The starting design was a 69-residue minibinder against a Deferribacterales protein containing a calcium/calmodulin-dependent protein kinase II association domain.

Target sequence: MNEKSLWKFLEKHLNAIYSGDFKTYEETSHKDLTLYEWFVAPHRIEGLSFHKFMMENNWASTHDGFNIHLTNKKAQVYNDTAILTYTLIISYKNEGKIEHKVVNETRVVIKFGNTLKVVHVHKSPGK

Starting binder sequence: QLRPRKLTPEDEREIREFREAFPPYRIFRELNPDVLLLFIRAYKKLGGDPEKFIRWMEENFGDFLRLRQ

Modelled complex:
Amino acid sequence: MNEKSLWKFLEKHLNAIYSGDFKTYEETSHKDLTLYEWFVAPHRIEGLSFHKFMMENNWASTHDGFNIHLTNKKAQVYNDTAILTYTLIISYKNEGKIEHKVVNETRVVIKFGNTLKVVHVHKSPGK
Amino acid sequence: QLRPRKLTPEDEREIREFREAFPPYRIFRELNPDVLLLFIRAYKKLGGDPEKFIRWMEENFGDFLRLRQ
Repeated sequence: MNEKSLWKFLEKHLNAIYSGDFKTYEETSHKDLTLYEWFVAPHRIEGLSFHKFMMENNWASTHDGFNIHLTNKKAQVYNDTAILTYTLIISYKNEGKIEHKVVNETRVVIKFGNTLKVVHVHKSPGK
Repeated sequence: QLRPRKLTPEDEREIREFREAFPPYRIFRELNPDVLLLFIRAYKKLGGDPEKFIRWMEENFGDFLRLRQ
């Protein structure tokens, strides 16, 4: 695994989330995905069904467009496993105003054959 | 995930009534209100039937519901 391809993969995965593209999100995620997302619940979320429901209801997507910027990027690669840590800055329109959300994220990515998949997500507030 | 919307008085009433209908389910008290409102809409689409809704939740979100145990 090279680091450049890991960040390209991650951007594909994140763009799928914020554009509501469940097909790409599912293709880039492992079926055993686990997440900690403090703004959803204090407990671990497991599987893809919760985020499928959220995407079908356009909870995360924006109709007026969005921009994603990754800062403080670090990739820790151990054979077929990569731990990607970064600060995500998302810019989007809300009621005619440009808003920004800042989230610190960890995503664990594993290579299965020739395919990369996210297997774990942990989020904390970025500001 | 990123767009908390402002709750209307009607939203707050719906959340309160929903939580009263499902008191044993800890997850419904702990979800962000914006997320909970999406589940409330699903509950209404299932006819406001608690048994049908919980069965739907277990079939689609079984791991998510284990938080109540």

The binder's second helix laid V35, L38 and F39 across a hydrophobic patch formed by target F50, F53, M54 and W59, with binder W56, F61 and F64 alongside. Binder N32 hydrogen-bonded to the backbone of target F39 and V40, while binder L2 reached a strand surface around target Y92. All structures and binding effects were computed rather than measured, and may be mistaken.

Each step changed the parent, meaning the best design up to that point.

## Step 1: L2N+F61L

Binder L2 had contacted target Y18, I90, Y92 and K101, and binder F61 had rested on target S49, F50 and F53. The variant matched the parent in silico and was not kept. N2 only grazed the target and L61 lacked the target F50 contact. Binder D63 may have compensated by bonding to target S49 and escaping the like charge of target E46.

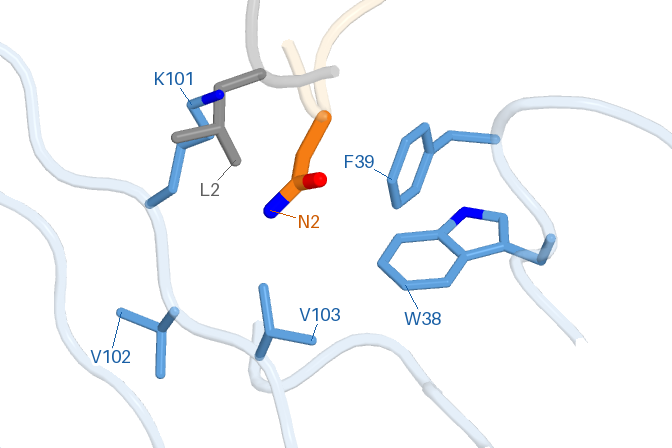
L2N, with the old binder laid onto the new pose, showing the old side chain in gray, the new in orange and target W38, F39, K101, V102 and V103 in blue. The close-ups each come from a single predicted structure, whose polar contacts are dashed; some don't hold up in repeat predictions, and the text doesn't count them.

## Step 2: Q1H+N60Q

The binder's N-terminal Q1 had brushed target W59 and A60, and N60 in its third helix had made a backbone hydrogen bond to target S49. Predicted binding was essentially unchanged, so the parent stayed. H1 remained loosely engaged and Q60 preserved the bond, as expected of a main-chain interaction.

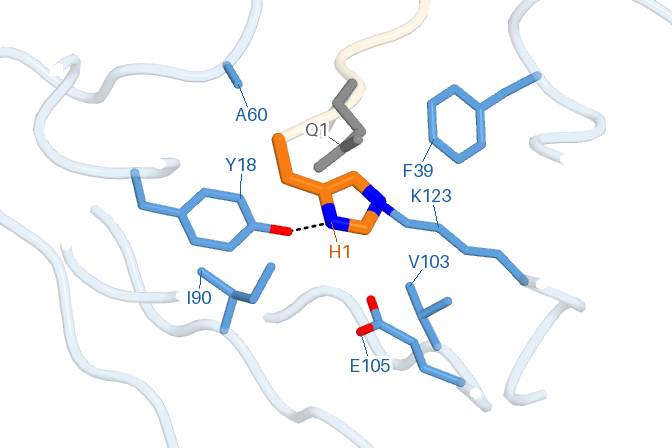
Q1H, with target residues including Y18, F39 and A60.

## Step 3: L67Q

Near the binder's C-terminus, L67 had leaned on target H43. The change was neutral in silico and was set aside. Q67 skimmed target H43, R44 and E46, suggesting that this polar edge did not need leucine.

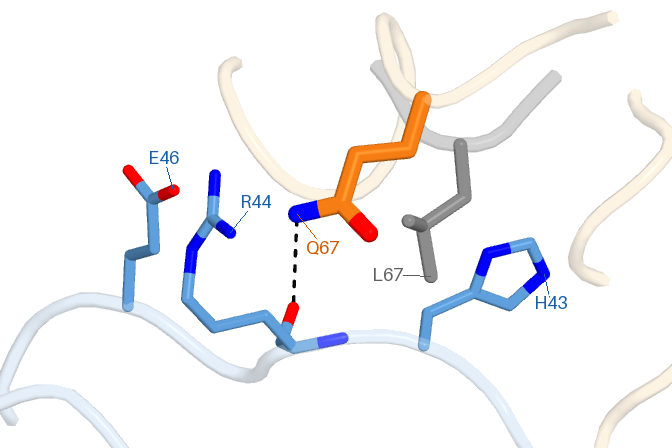
L67Q, with target H43, R44 and E46.

## Step 4: R26Y

Binder loop residue R26 had made no lasting target contact. Tyrosine performed about as well in silico and was not adopted. Its ring only just reached target H43, probably burying too little surface to matter.

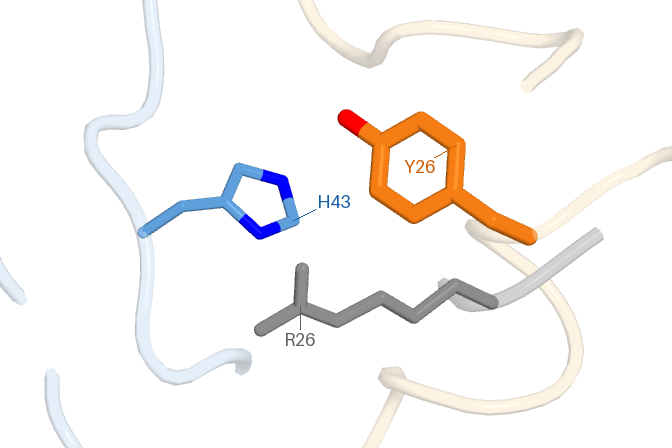
R26Y, with target H43.

## Step 5: F61M+L67Q

Binder F61 had covered target S49, F50 and F53, while binder L67 had met target H43. This pair was predicted to improve binding and was carried forward. M61 kept all three partners, and Q67 hydrogen-bonded to the backbone of target E46. Binder D63 shifted its contacts as in step 1. Since L67Q alone had been neutral, flexible methionine probably contributed, by itself or together with glutamine.

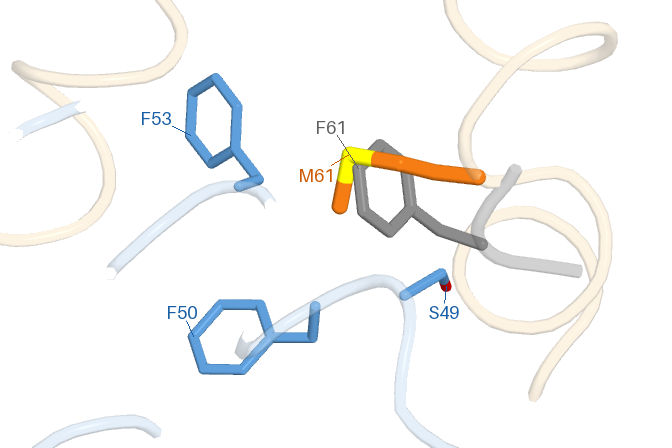
F61M, with target S49, F50 and F53.

## Step 6: I27T+F39N

Binder loop residue I27 had touched target H43, and F39 in the binder's second helix had pressed against target F50 and F53. The variant greatly underperformed in silico and was discarded. It could not be placed reliably on the target. Putting a polar amide against two aromatic rings was a plausible cause, although I27T may have shared the blame.

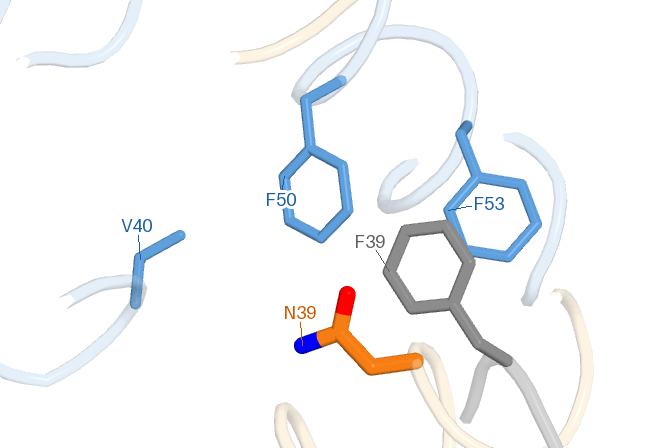
Binder F39N, with target V40, F50 and F53.

## Step 7: R68H

R68, in the binder's tail, had lacked a consistent partner. Histidine made no appreciable difference to predicted binding, and the parent stood. H68 hydrogen-bonded to the backbone of target R44, a gain perhaps offset as binder I27 and M61 lost their packing against target H43 and F50, respectively.

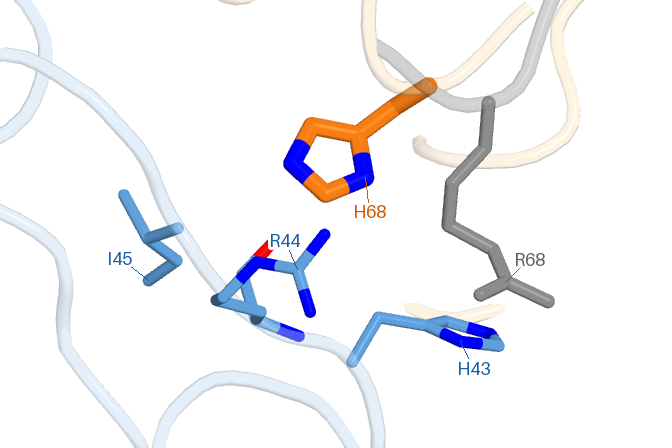
R68H, with target H43, R44 and I45.

## Step 8: V35M+A42I

On the binder's second helix, V35 had nestled among target V40, F50, M54 and W59, and A42 had faced target F53. Enlarging both was predicted to impair binding severely, and neither change was kept. M35 traded target M54 for target F39, while I42 still met target F53. Binder D34 lost target W59, and binder L38 lost target M54. Extra bulk at either position may have unseated a closely fitted helix.

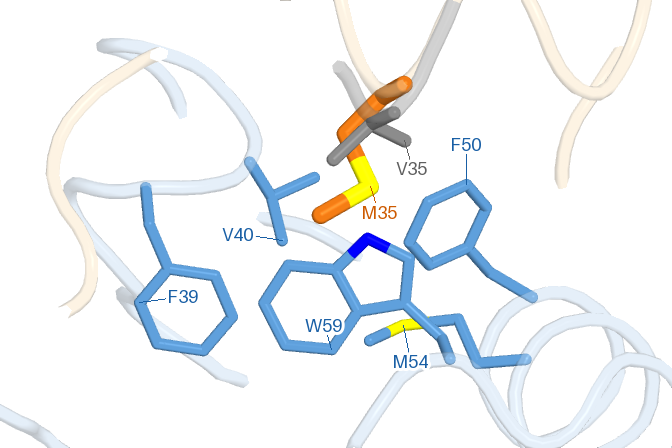
V35M, with target F39, V40, F50, M54 and W59.

## Step 9: L31D+F64R

Binder loop residue L31 had lightly touched target V40, A41 and F50, and F64 in the binder's fourth helix had lain against target I45 and F50. The pair underperformed by a wide margin in silico and was dropped. No dependable binding arrangement emerged. Both changes put charges beside nonpolar surface, where shedding water was probably costly.

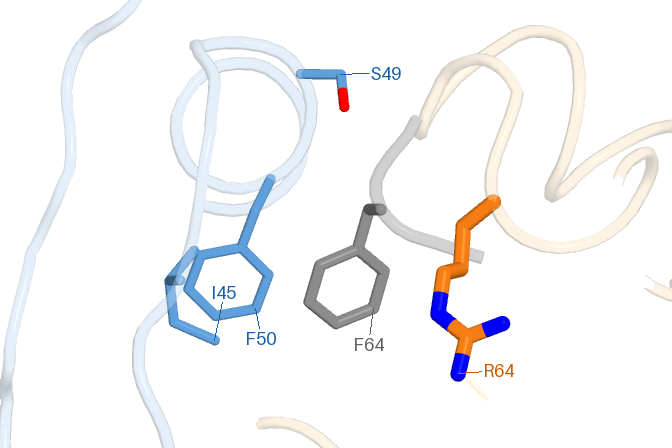
F64R, with the variant laid onto the earlier design's pose beside target I45, S49 and F50.

## Step 10: P23K+D34N

Binder loop residue P23 had no regular target contact, whereas D34 in the binder's second helix had abutted target W59. The variant outperformed the parent in silico and replaced it. K23 stayed off the interface and N34 still met target W59, so the contacts did not explain the gain. A neutral amide may have suited the tryptophan ring better than a carboxylate, or removing proline may have relaxed the loop.

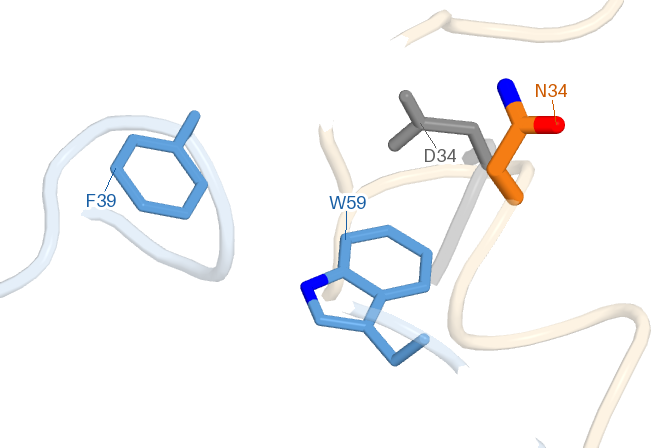
D34N, with target F39 and W59.

## Step 11: R3A

In the parent, binder R3 had packed against target N94 and hydrogen-bonded to it. Truncation left predicted binding about level and was not retained. A3 made only glancing contact with target Y92 and N94, implying that arginine had offered little net benefit.

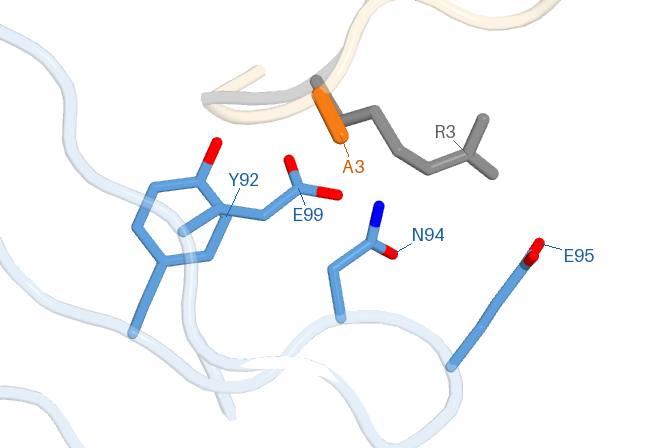
R3A, with target Y92, N94, E95 and E99.

## Step 12: L31Y+R41A

Binder L31 had grazed target V40 and A41, and R41 on the binder's second helix had just reached target N57. Together the changes were predicted to impair binding greatly, so the parent remained. Y31 lay against target A41, P42 and H43, hydrogen-bonding to the histidine, while binder A41 had no lasting partner. Binder N32, V35 and Q67 lost interactions with target V40, M54 and R44, respectively. Tyrosine may have gained its contacts at their expense, though losing arginine could also have mattered.

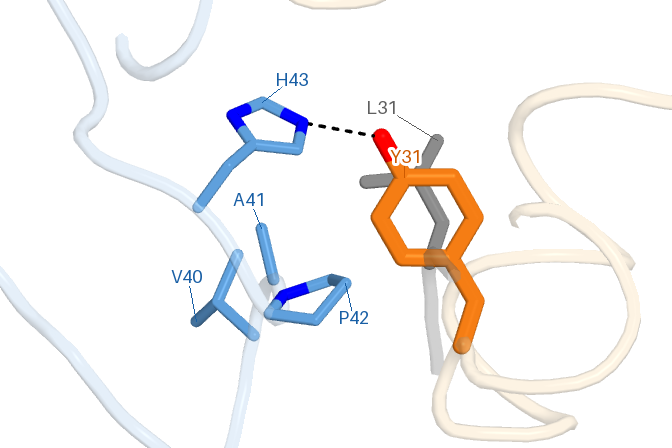
L31Y, with target V40, A41, P42 and H43.

## Step 13: R3H

Binder R3, whose partner had been target N94, was here replaced with histidine. The change was predicted to improve binding and entered the parent. H3 kept the packing and hydrogen bond with target N94 and added target Y92. Elsewhere, binder M61 regained target F50 and binder V35 lost target V40. A compact ring probably fitted against the tyrosine better than either arginine or alanine had.

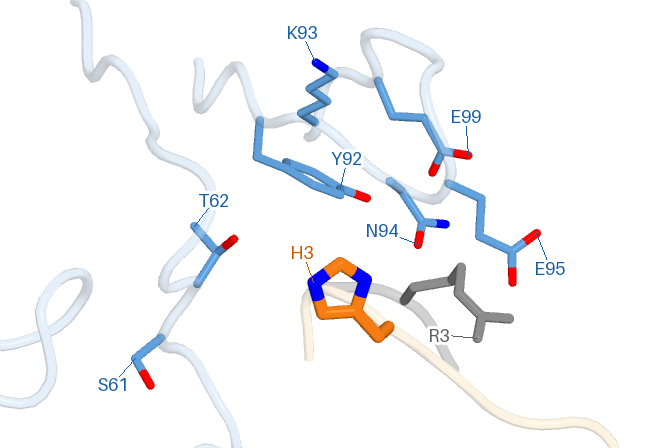
R3H, with target residues including T62, Y92 and N94.

## Step 14: L7V+F22L

Neither L7, in the binder's N-terminal loop, nor F22, in its first helix, had steadily engaged the target. In silico, the pair outperformed the parent, and both changes were kept. The smaller residues also stayed off the interface, but binder V35 recovered target V40 and binder R41 hydrogen-bonded to target N57. The benefit was presumably indirect, perhaps through repacking within the binder.

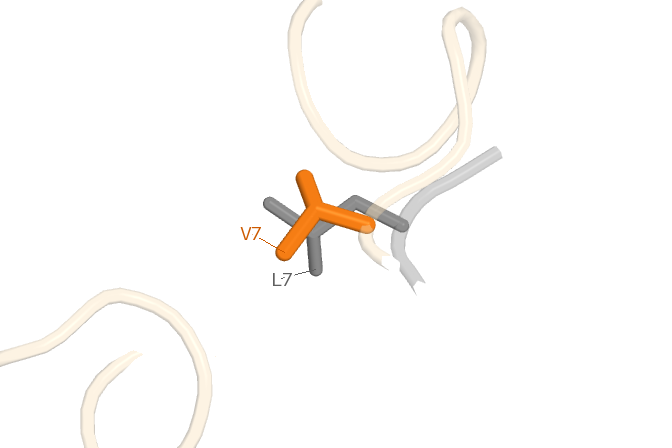
L7V, with no target residue near enough to be drawn.

## Step 15: L2S+I27A

Binder L2 had rested on target A60 and Y92, with a backbone hydrogen bond to the latter, and binder I27 had contacted target H43. This variant underperformed in silico and was rejected. S2 merely brushed target K101, A27 lost steady contact, and binder Q1 stopped packing against target W59. Reduced hydrophobic burial was a likely cause, but L2S could not be singled out, especially as L2N had been tolerated in step 1.

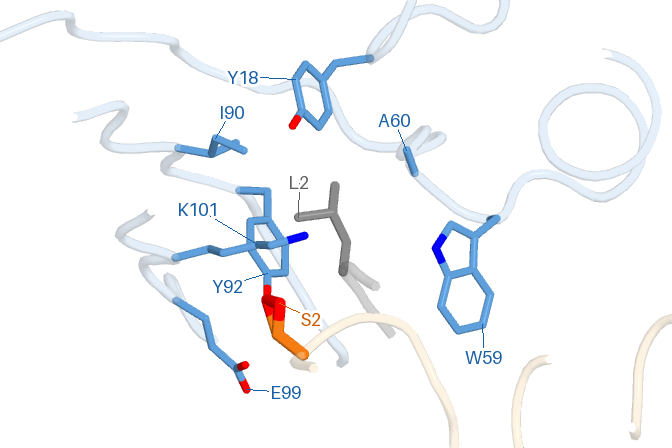
L2S, with target residues including W59, A60, Y92 and K101.

## Step 16: Q1L

Binder Q1 had lain against target W59, their backbones joined by a hydrogen bond. Leucine was predicted to impair binding and was not taken up. L1 scarcely reached target W59, and the hydrogen bonds from binder L2 to target Y92 and from binder R41 to target N57 disappeared. Leucine may have dislodged the terminus, which had been less engaged when histidine was tolerated in step 2.

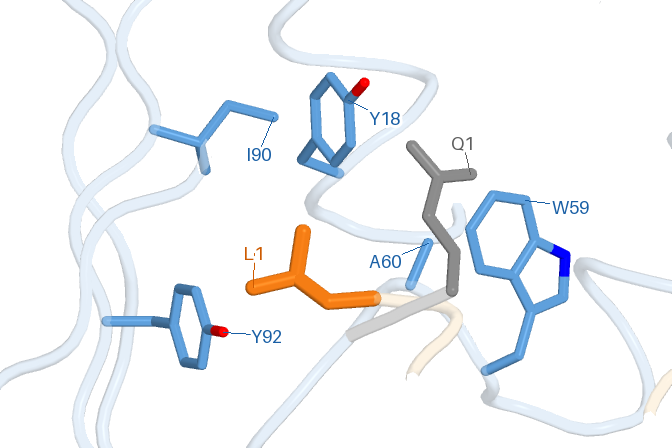
Q1L, with the old binder laid onto the new pose beside target Y18, W59, A60, I90 and Y92.

## Final design and target preferences

The best design came from step 14. It carried R3H+L7V+F22L+P23K+D34N+F61M+L67Q and far outperformed the start in silico, with a confidently modelled interface.

Final binder sequence: QLHPRKVTPEDEREIREFREALKPYRIFRELNPNVLLLFIRAYKKLGGDPEKFIRWMEENMGDFLRQRQ

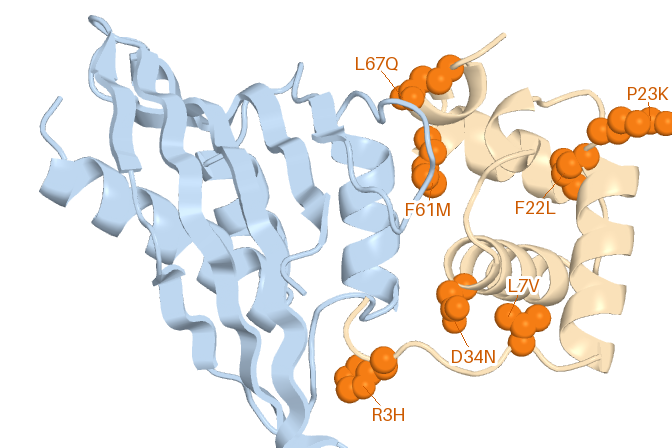
The final complex, with the target in pale blue, the binder in pale orange and side chains differing from the start as orange spheres.

The predictions favored a closely fitted hydrophobic face, with binder V35, L38, F39, W56, M61 and F64 covering target F50, F53, M54 and W59. This face combined a small branched residue at position 35, aromatic rings at 39, 56 and 64, and flexible methionine at 61.

Around it, the favored design was polar. Binder N32 and Q67 bonded to target loop backbone, binder R41 and D63 bonded to target N57 and S49, and neutral binder N34 sat beside target W59. At the binder's N-terminus, the predictions favored Q1 against target W59, with L2 and H3 against target Y92. Only R3H produced a predicted gain as a single change.

The predictions disfavored leucine at binder position 1 and trimming positions 2 and 27 together. The largest predicted losses came from paired changes that brought polarity or charge to the hydrophobic face, or added bulk at binder positions 31, 35 and 42, even where a larger residue made new contacts.